Mutations in a nanobody directed against FliS

The target was the bacterial flagellar secretion chaperone FliS.

Target sequence: MDNYKSIQIETATPERLLLMLYDGAIRFLNVAIQAIEDKQIETTHNNLLKAEAIIIELMSVLNFEVGGEISKNLFSLYDFMYRHLVQANIKKDADMVREVVGLLSDLRKTWAEAAIIAGQMRKDGKLGEQPGPTTGAITFAG

Starting nanobody, numbered sequentially along the chain: DVQLQESGGGLVQAGGSLRLSCAASGSISSLLAIGWWRQAPGKEREFVARIYPGIGISLADSVKGRFTISIDSAENTLALQMNRLKPEDTAVYYCFAILKDYYWGQGTQVTVSS

Co-folded model of the target and the binder:
């Protein structure tokens, strides 16, 4: 019963797992946007809840010891996204969902760039590849 | 509540430059995001640029390479430097911020003439 979780963890890099979460959430939100416009209430509700669950997973994997202020800001941004989607579901407001898609897409680009850099370091193999910090350890211009 | 006040709009010839400013009532570094949307007459609002303080920057494809977004921490203002302006950039530009909610300024008009 728990073997598939162990296998998944061992085969995916930390940066790839993060990108998969973002892609999943964005996919559910895009389905929800279309469902709102088609007045499909149950489909809207189910897909918004799935995206919300992924956002909670993103919050749970933040490392505040390593990430510091960046992790705190990401947590607050994820918390805003979660609350915004709850309101979008109540109001059946596709524009509110689109706003969250925009935020997630921005963050995904940042993580995708970090994943390319991390992958190149492993490919080069020069100093013995070490796993970078998994979450909360990103560099941004302030 | 976050209160936002835009300035720096005006009339400029195509190819010219403008610098927009947005003053915020609280510390900009405490916001989750701050940025710009624009709306041309009869069109939907269009995302222009956004900063996530301490995290990163996002620019719309239509303005990449021409517009730069930045924060002046000493003045507690957001700036949008707009270069190589085109008539298509004509719009009311709105500052926005995210904290507990989504907050909007009143807008500043930018008009780019041929």
């Amino acid at each position: 019963m728990d073997n598939y979780k162990s296998i998944q963890i061992e085969t995916a890099t930390p940066e790839r797992l993060l990108l998969m979460l973002y892609d999943g959430a964005i996919r559910f939100l895009n389905v929800a946007i279309q469902a709102i416009e088609d007045k499909q209430i149950e489909t809207t509700h189910n897909n918004l809840l799935k995206a919300e669950a992924i956002i909670i997973e993103l919050m749970s994997v933040l490392n505040f010891e390593v990430g510091g202020e960046i992790s705190k800001n990401l947590f607050s941004l994820y918390d805003f996204m979660y609350r915004h989607l709850v309101q979008a579901n109540i109001k059946k407001d596709a524009d509110m969902v689109r706003e969250v898609v925009g935020l997630l897409s921005d963050l995904r680009k940042t993580w995708a760039e970090a994943a390319i850099i991390a992958g190149q370091m492993r490919k080069d193999g020069k100093l013995g590849e070490q796993p970078g910090p998994t979450t909360g350890a990103i560099t941004f211009a302030g | 509540d976050v209160q936002l006040q835009e300035s720096g709009g005006g009339l400029v010839q195509a190819g010219g430059s403008l610098r927009l400013s947005c003053a915020a009532s609280g510390s900009i570094s405490s916001l989750l995001a701050i940025g710009w949307w624009r709306q041309a007459p009869g069109k939907e609002r269009e995302f222009v640029a956004r900063i996530y303080p301490g995290i990163g920057i996002s620019l719309a494809d239509s303005v990449k390479g021409r517009f730069t977004i930045s924060i002046d921490s000493a003045e507690n203002t957001l700036a949008l430097q707009m270069n190589r302006l085109k008539p298509e950039d004509t719009a009311v530009y709105y500052c926005f911020a995210i904290l507990k909610d989504y907050y909007w300024g009143q807008g500043t008009q930018v008009t780019v003439s041929s």

All structures and outcomes described here were computed, and none was measured experimentally.

(1) Y52L, in CDR2, gave stronger predicted binding than the starting design and became the running best. Tyr52 had rested against target Leu77, Leu103 and Asp106, with a hydrogen bond to the aspartate. Leu52 gave up that bond and lay against target Leu77 and Leu107, while nanobody Ile55 gained contacts with target Leu107 and Thr110. The smaller aliphatic side chain probably fitted this leucine-rich helical surface better and let the loop settle against it.

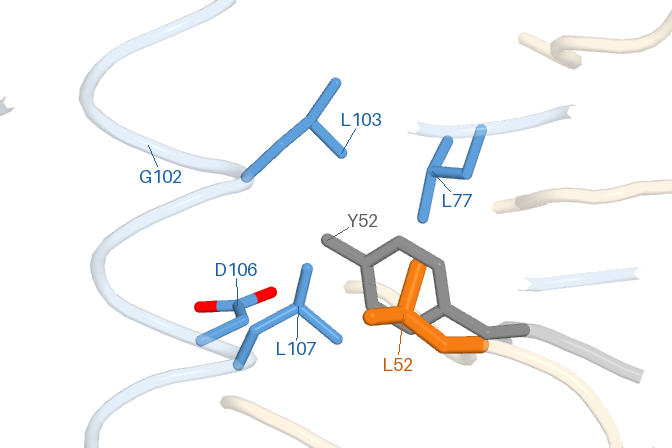
Y52L beside target Leu77, Leu103, Asp106 and Leu107, with the old side chain in gray, the new one in orange and target residues in blue. Each close-up shows one of several predicted models, with close polar atoms joined by dashes; a bond that most other predictions lack is treated as absent in the text.

(2) Y102R, in CDR3, strengthened predicted binding and was carried forward with Y52L. The tyrosine had contacted target Phe80, His84 and Glu99. Arg102 stayed against Phe80 and formed a salt bridge with Glu99, and another bridge appeared between nanobody Asp101 and target Arg83. Arginine plausibly suited this site because its long side chain can lie along an aromatic ring while presenting a positive charge to a neighbouring carboxylate.

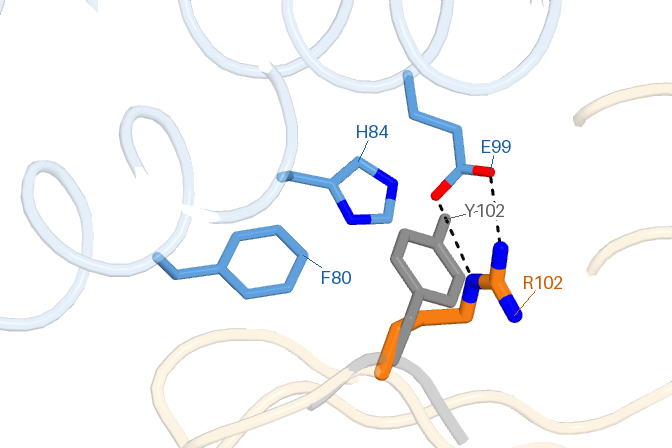
Y102R with target Phe80, His84 and Glu99.

(3) With I55V, in CDR2, predicted binding was weaker than for the running best, so Ile55 was retained. Valine kept the contact with target Thr110 and made a backbone hydrogen bond to it, but no longer reached target Leu107. The hydrophobic contact lost on shortening the side chain apparently mattered more than the new bond.

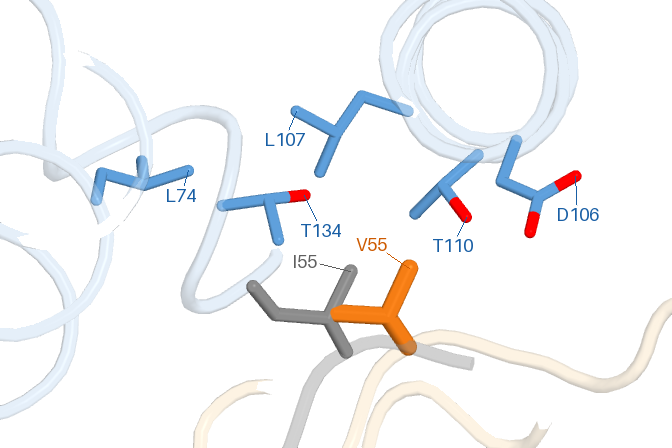
I55V with target Leu74, Leu107 and Thr110.

(4) The double mutant S29L/K100S was predicted to bind more weakly and was dropped. Position 29, in CDR1, had no consistent target contact as either serine or leucine. In CDR3, Ser100 preserved the backbone hydrogen bond that Lys100 had made to target Arg83. Nanobody Arg102 gained packing against target Glu99, but nanobody Asp101 lost its salt bridge to Arg83. That loss may have contributed, although this mutant did not separate the two mutations.

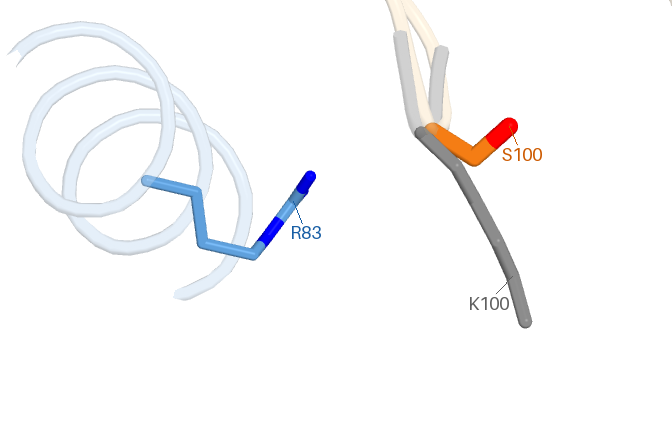
K100S with target Arg83.

(5) L99N/K100S, both in CDR3, left predicted binding about the same, and the running best stood. Neither Leu99 nor Asn99 engaged the target consistently, and the hydrogen bond from nanobody position 100 to target Arg83 persisted, as a backbone bond can when the side chain changes. The unchanged contacts were in keeping with the neutral outcome.

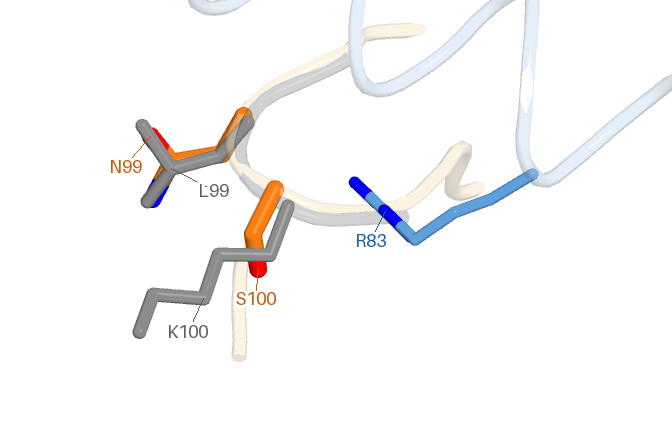
L99N/K100S with target Arg83.

(6) R102S weakened predicted binding and was not kept. Serine still touched target Phe80 but, being short and uncharged, could not replace the salt bridge to target Glu99. Lys64 of the nanobody framework also came close to target Lys109, a potentially repulsive pairing. The result suggested that contact with Phe80 was only part of what Arg102 supplied.

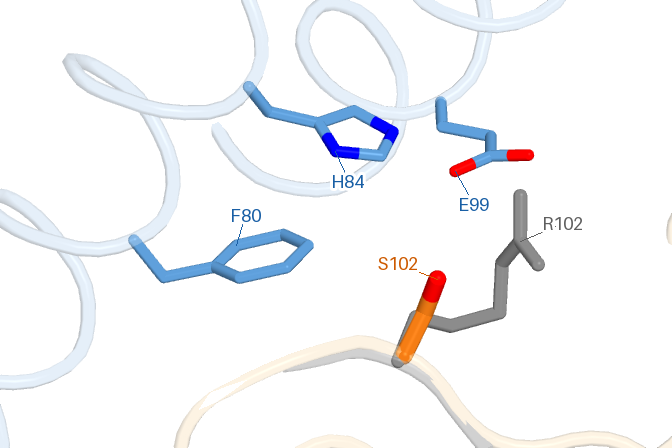
R102S with target Phe80, His84 and Glu99.

(7) Predicted binding was much weaker for R50N/G54L, in CDR2, and the pair was discarded. In the running best, Arg50 formed a salt bridge with target Asp106, hydrogen-bonded to the backbone of target Gly102 and lay against target Leu103. Gly54 only grazed target Ile70 and Thr134. The mutant could not be placed reliably on FliS, so its contacts were unknown. Loss of the arginine, added bulk at a flexible loop position, or both could have been responsible.

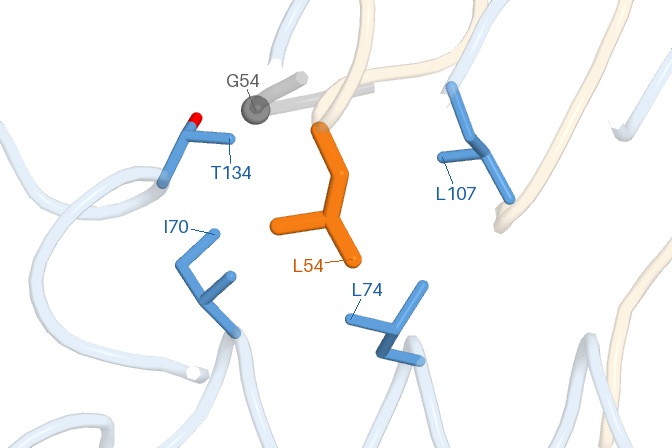
G54L superimposed on the earlier design's pose, with target Ile70, Leu74, Leu107 and Thr134.

(8) L32G/I98L, spanning CDR1 and CDR3, made predicted binding much weaker and was set aside. Leu32 had fitted against target Asn73, Ser76 and Leu77, which glycine scarcely reached. Leu98 kept the contacts of Ile98 with target Phe80 and Leu103. New backbone hydrogen bonds from nanobody Ser29 and Pro53 to Asn73, and a contact between nanobody Ile55 and target Ile70, did not compensate. The lost packing at position 32 was the more visible change, but a cost from I98L could not be excluded.

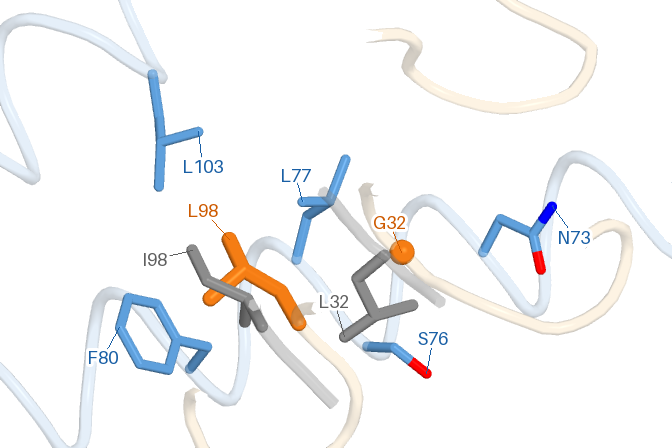
L32G/I98L with target Asn73, Ser76, Leu77, Phe80 and Leu103.

(9) For R102P, predicted binding was far weaker, and Arg102 stayed. No dependable arrangement of the complex emerged. Proline removed the charge that had paired with target Glu99, and its ring restricts the backbone. A distortion of CDR3 might explain why it fared worse than serine at the same position.

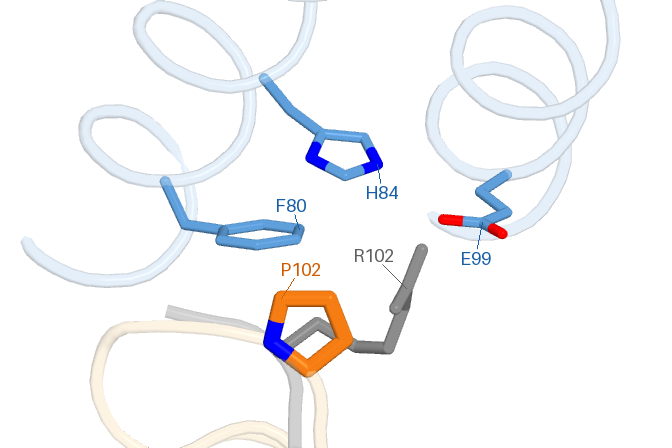
R102P with target Phe80, His84 and Glu99.

(10) R50P greatly weakened predicted binding and was rejected. The position of the nanobody on the target became uncertain. Proline could offer neither the charge nor the reach with which Arg50 had engaged target Gly102, Leu103 and Asp106, and it may also have disturbed the backbone at the start of CDR2.

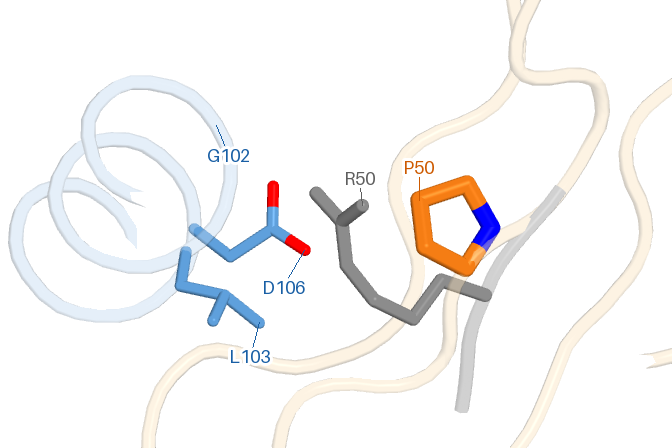
R50P superimposed on the earlier design's pose, with target Gly102, Leu103 and Asp106.

(11) The L52V mutant was predicted to bind much more weakly, so Leu52 remained. Leucine had been seated against target Leu77, Asp106 and Leu107, whereas valine made only glancing contact with the two leucines. Nanobody Ser58 gained packing against Asp106 without making up the difference. Together with Y52L, this pointed to a requirement for shape as well as hydrophobicity, with valine apparently too short and tyrosine too bulky or polar.

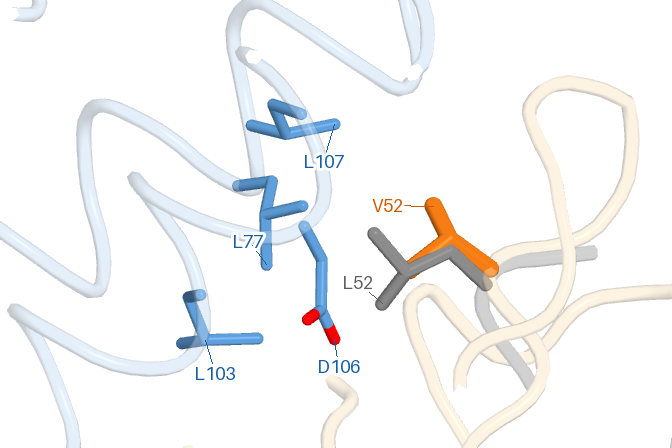
L52V with target Leu77, Leu103, Asp106 and Leu107.

(12) L32Y/S58T gave far weaker predicted binding and was not adopted. Leu32 had contacted target Asn73, Ser76 and Leu77, and Ser58, in CDR2, had hydrogen-bonded to target Asp106. The modelled complex was too uncertain to show what replaced these interactions. The tyrosine ring may have crowded the target helix, or the methyl group of threonine may have hindered the hydrogen bond, but neither effect was isolated.

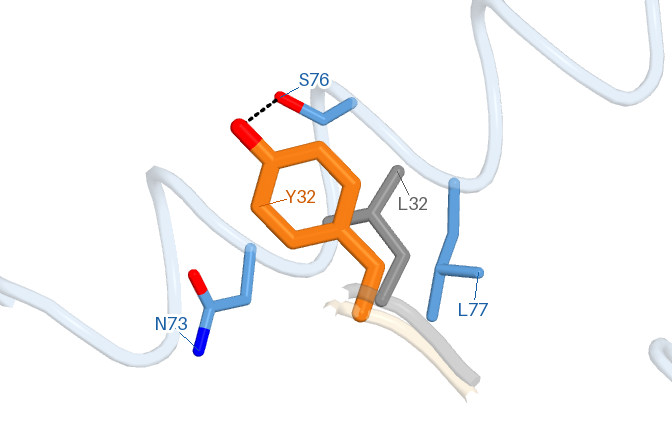
L32Y with target Asn73, Ser76 and Leu77.

(13) With R50E, predicted binding became much weaker, and the running best was unchanged. The mutant had no reliable placement on FliS. Reversing the charge removed the salt bridge to target Asp106 and would be expected to create repulsion in its place. Asparagine, proline and glutamate at nanobody position 50 had all accompanied large losses, consistent with a need for a long, positively charged side chain.

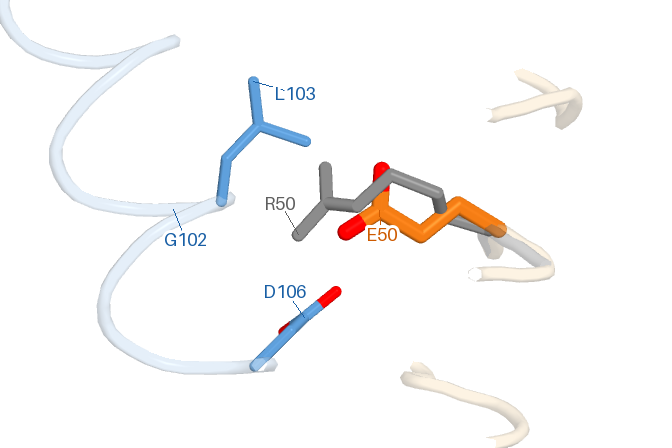
R50E superimposed on the earlier design's pose, with target Gly102, Leu103 and Asp106.

(14) Predicted binding was stronger for I55L/S58N, in CDR2, and both mutations joined Y52L and Y102R in the running best. Leu55 kept the contact with target Leu107, reached target Leu74, and made a backbone hydrogen bond to target Thr110 in place of the earlier packing there. Asn58 preserved the hydrogen bond that serine had made to target Asp106, also lay against that residue, and added a hydrogen bond to target Lys109. Leucine branches farther from the backbone than isoleucine, and an amide can donate and accept hydrogen bonds through separate atoms. Either feature, or both, could have produced the gain.

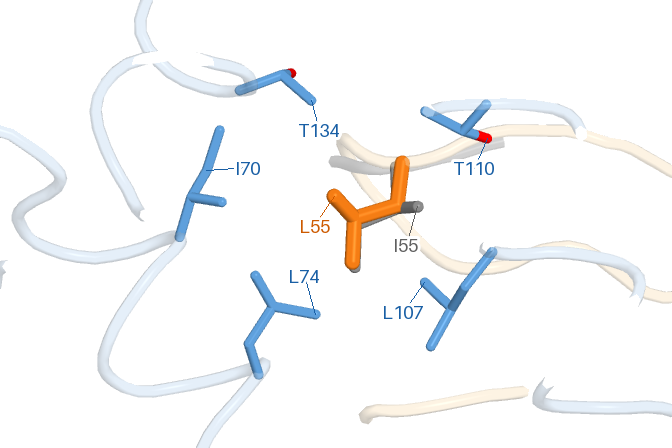
I55L with target Ile70, Leu74, Leu107 and Thr110.

(15) L32G/K100S had weaker predicted binding than the new running best and was dropped. Gly32 lost the contact with target Ser76 and only brushed target Asn73 and Leu77, while Ser100 kept the backbone bond to target Arg83. CDR1 formed new hydrogen bonds, from Ser30 to target Glu69 and from the backbones of Ser29 and Leu31 to Asn73. As in mutant 8, added polar contacts seemed a poor substitute for leucine packing, although the accompanying mutation again prevented a firm assignment.

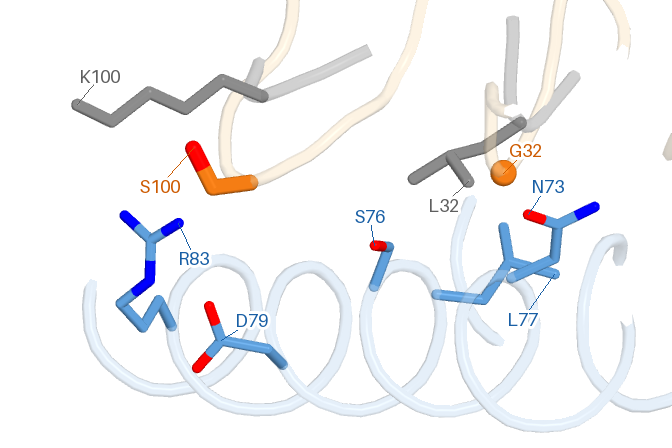
L32G/K100S with target Asn73, Ser76, Leu77 and Arg83.

(16) L55I/K100S made predicted binding much weaker, and neither mutation was kept. Ile55 made only marginal contact with target Ile70, Leu74, Leu107, Thr110 and Thr134. Ser100 retained its backbone bond, but nanobody Asn58 lost its hydrogen bond to target Asp106 and nanobody Asp101 lost its salt bridge to target Arg83. Loosening of CDR2 and CDR3 together may have accounted for the size of the effect.

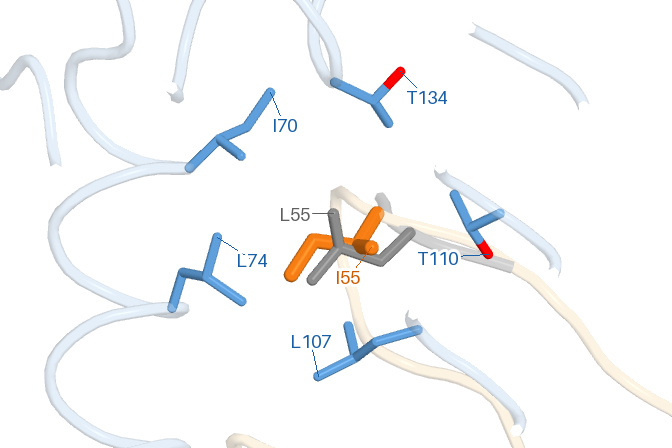
L55I with target Ile70, Leu74, Leu107, Thr110 and Thr134.

(17) K100S alone weakened predicted binding, so Lys100 was retained. The backbone hydrogen bond to target Arg83 survived, but the salt bridge between nanobody Asp101 and Arg83 was lost. Lysine may therefore have helped indirectly by positioning its neighbour. Any such role depended on context, since the bridge was not lost in mutants 5 and 15, and mutant 5 was about neutral. The larger drop in mutant 16 implied that L55I had carried a cost of its own.

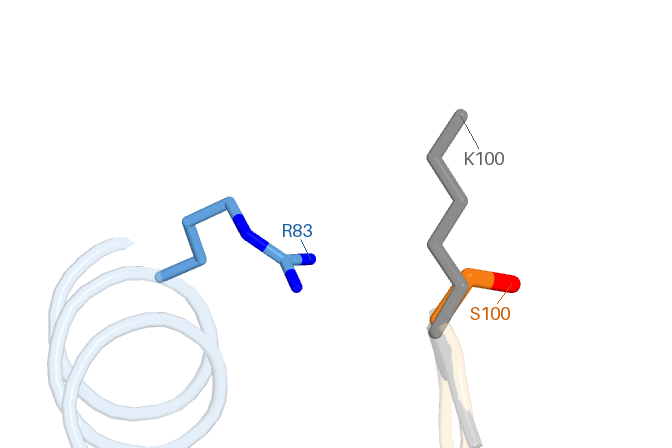
K100S with target Arg83.

(18) The CDR2 mutant G56I was predicted to bind far more weakly and was discarded. Gly56 had only just reached target Thr110, and with isoleucine no trustworthy binding geometry was obtained. So slight a contact did not explain the loss. A branched side chain may have lacked room, or the loop may have needed a backbone conformation that glycine adopts more easily.

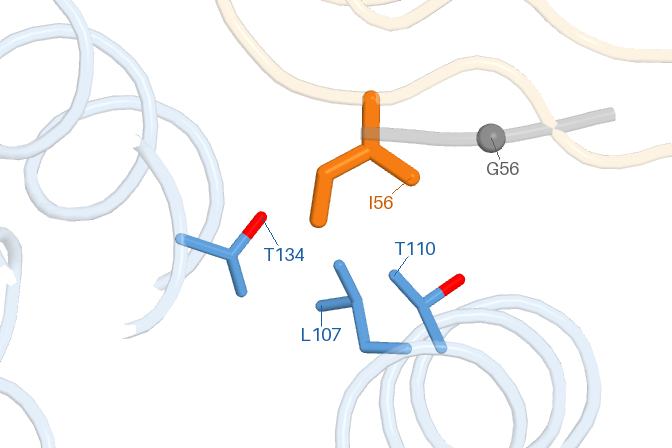
G56I with target Leu107, Thr110 and Thr134.

The best design overall was mutant 14, which carried Y52L/I55L/S58N/Y102R. Its predicted binding was much stronger than that of the starting nanobody, and its interface was modelled with confidence.

Final sequence: DVQLQESGGGLVQAGGSLRLSCAASGSISSLLAIGWWRQAPGKEREFVARILPGLGINLADSVKGRFTISIDSAENTLALQMNRLKPEDTAVYYCFAILKDRYWGQGTQVTVSS

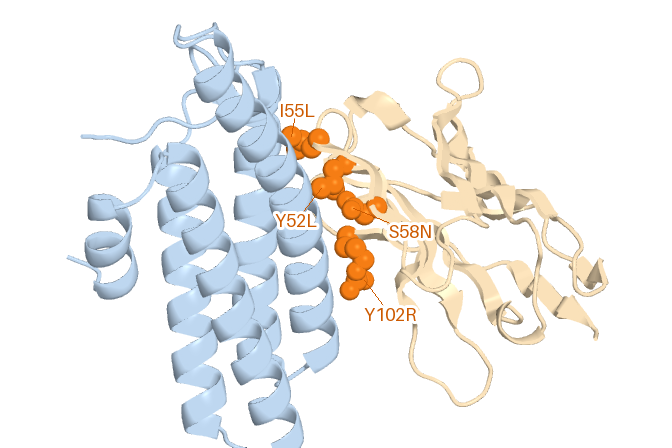
The whole final complex, with the target in pale blue, the nanobody in pale orange and the side chains that differ from the start as orange spheres.

Against this helical face of FliS, the predictions favored aliphatic side chains long enough to reach its hydrophobic residues. Leucine was the best residue tried at nanobody position 52, against target Leu77 and Leu107, and at position 55, against target Leu74 and Leu107. Nanobody Leu32 covered target Asn73, Ser76 and Leu77, and nanobody Ile98 covered target Phe80 and Leu103, although these two positions were varied only in double mutants.

Around that core, the predictions favored complementary charges and hydrogen bonds. Nanobody Arg50, Arg102 and Asp101 paired with target Asp106, Glu99 and Arg83, respectively, with nanobody Lys100 apparently supporting the last pair. The amide of nanobody Asn58 linked target Asp106 and Lys109. In the framework, Trp37 lay against target Glu99 and Glu44 sat near the similarly charged target Asp95, but neither was tested.

The predictions disfavored replacing either interface arginine, especially with proline or, at position 50, an acid. They also disfavored shortening position 52 or 55 to valine, putting a bulky residue in place of Gly56 and, less certainly, exchanging Leu32 for glycine or tyrosine. New hydrogen bonds did not rescue predicted binding in the mutants that shortened the side chain at position 32 or 55.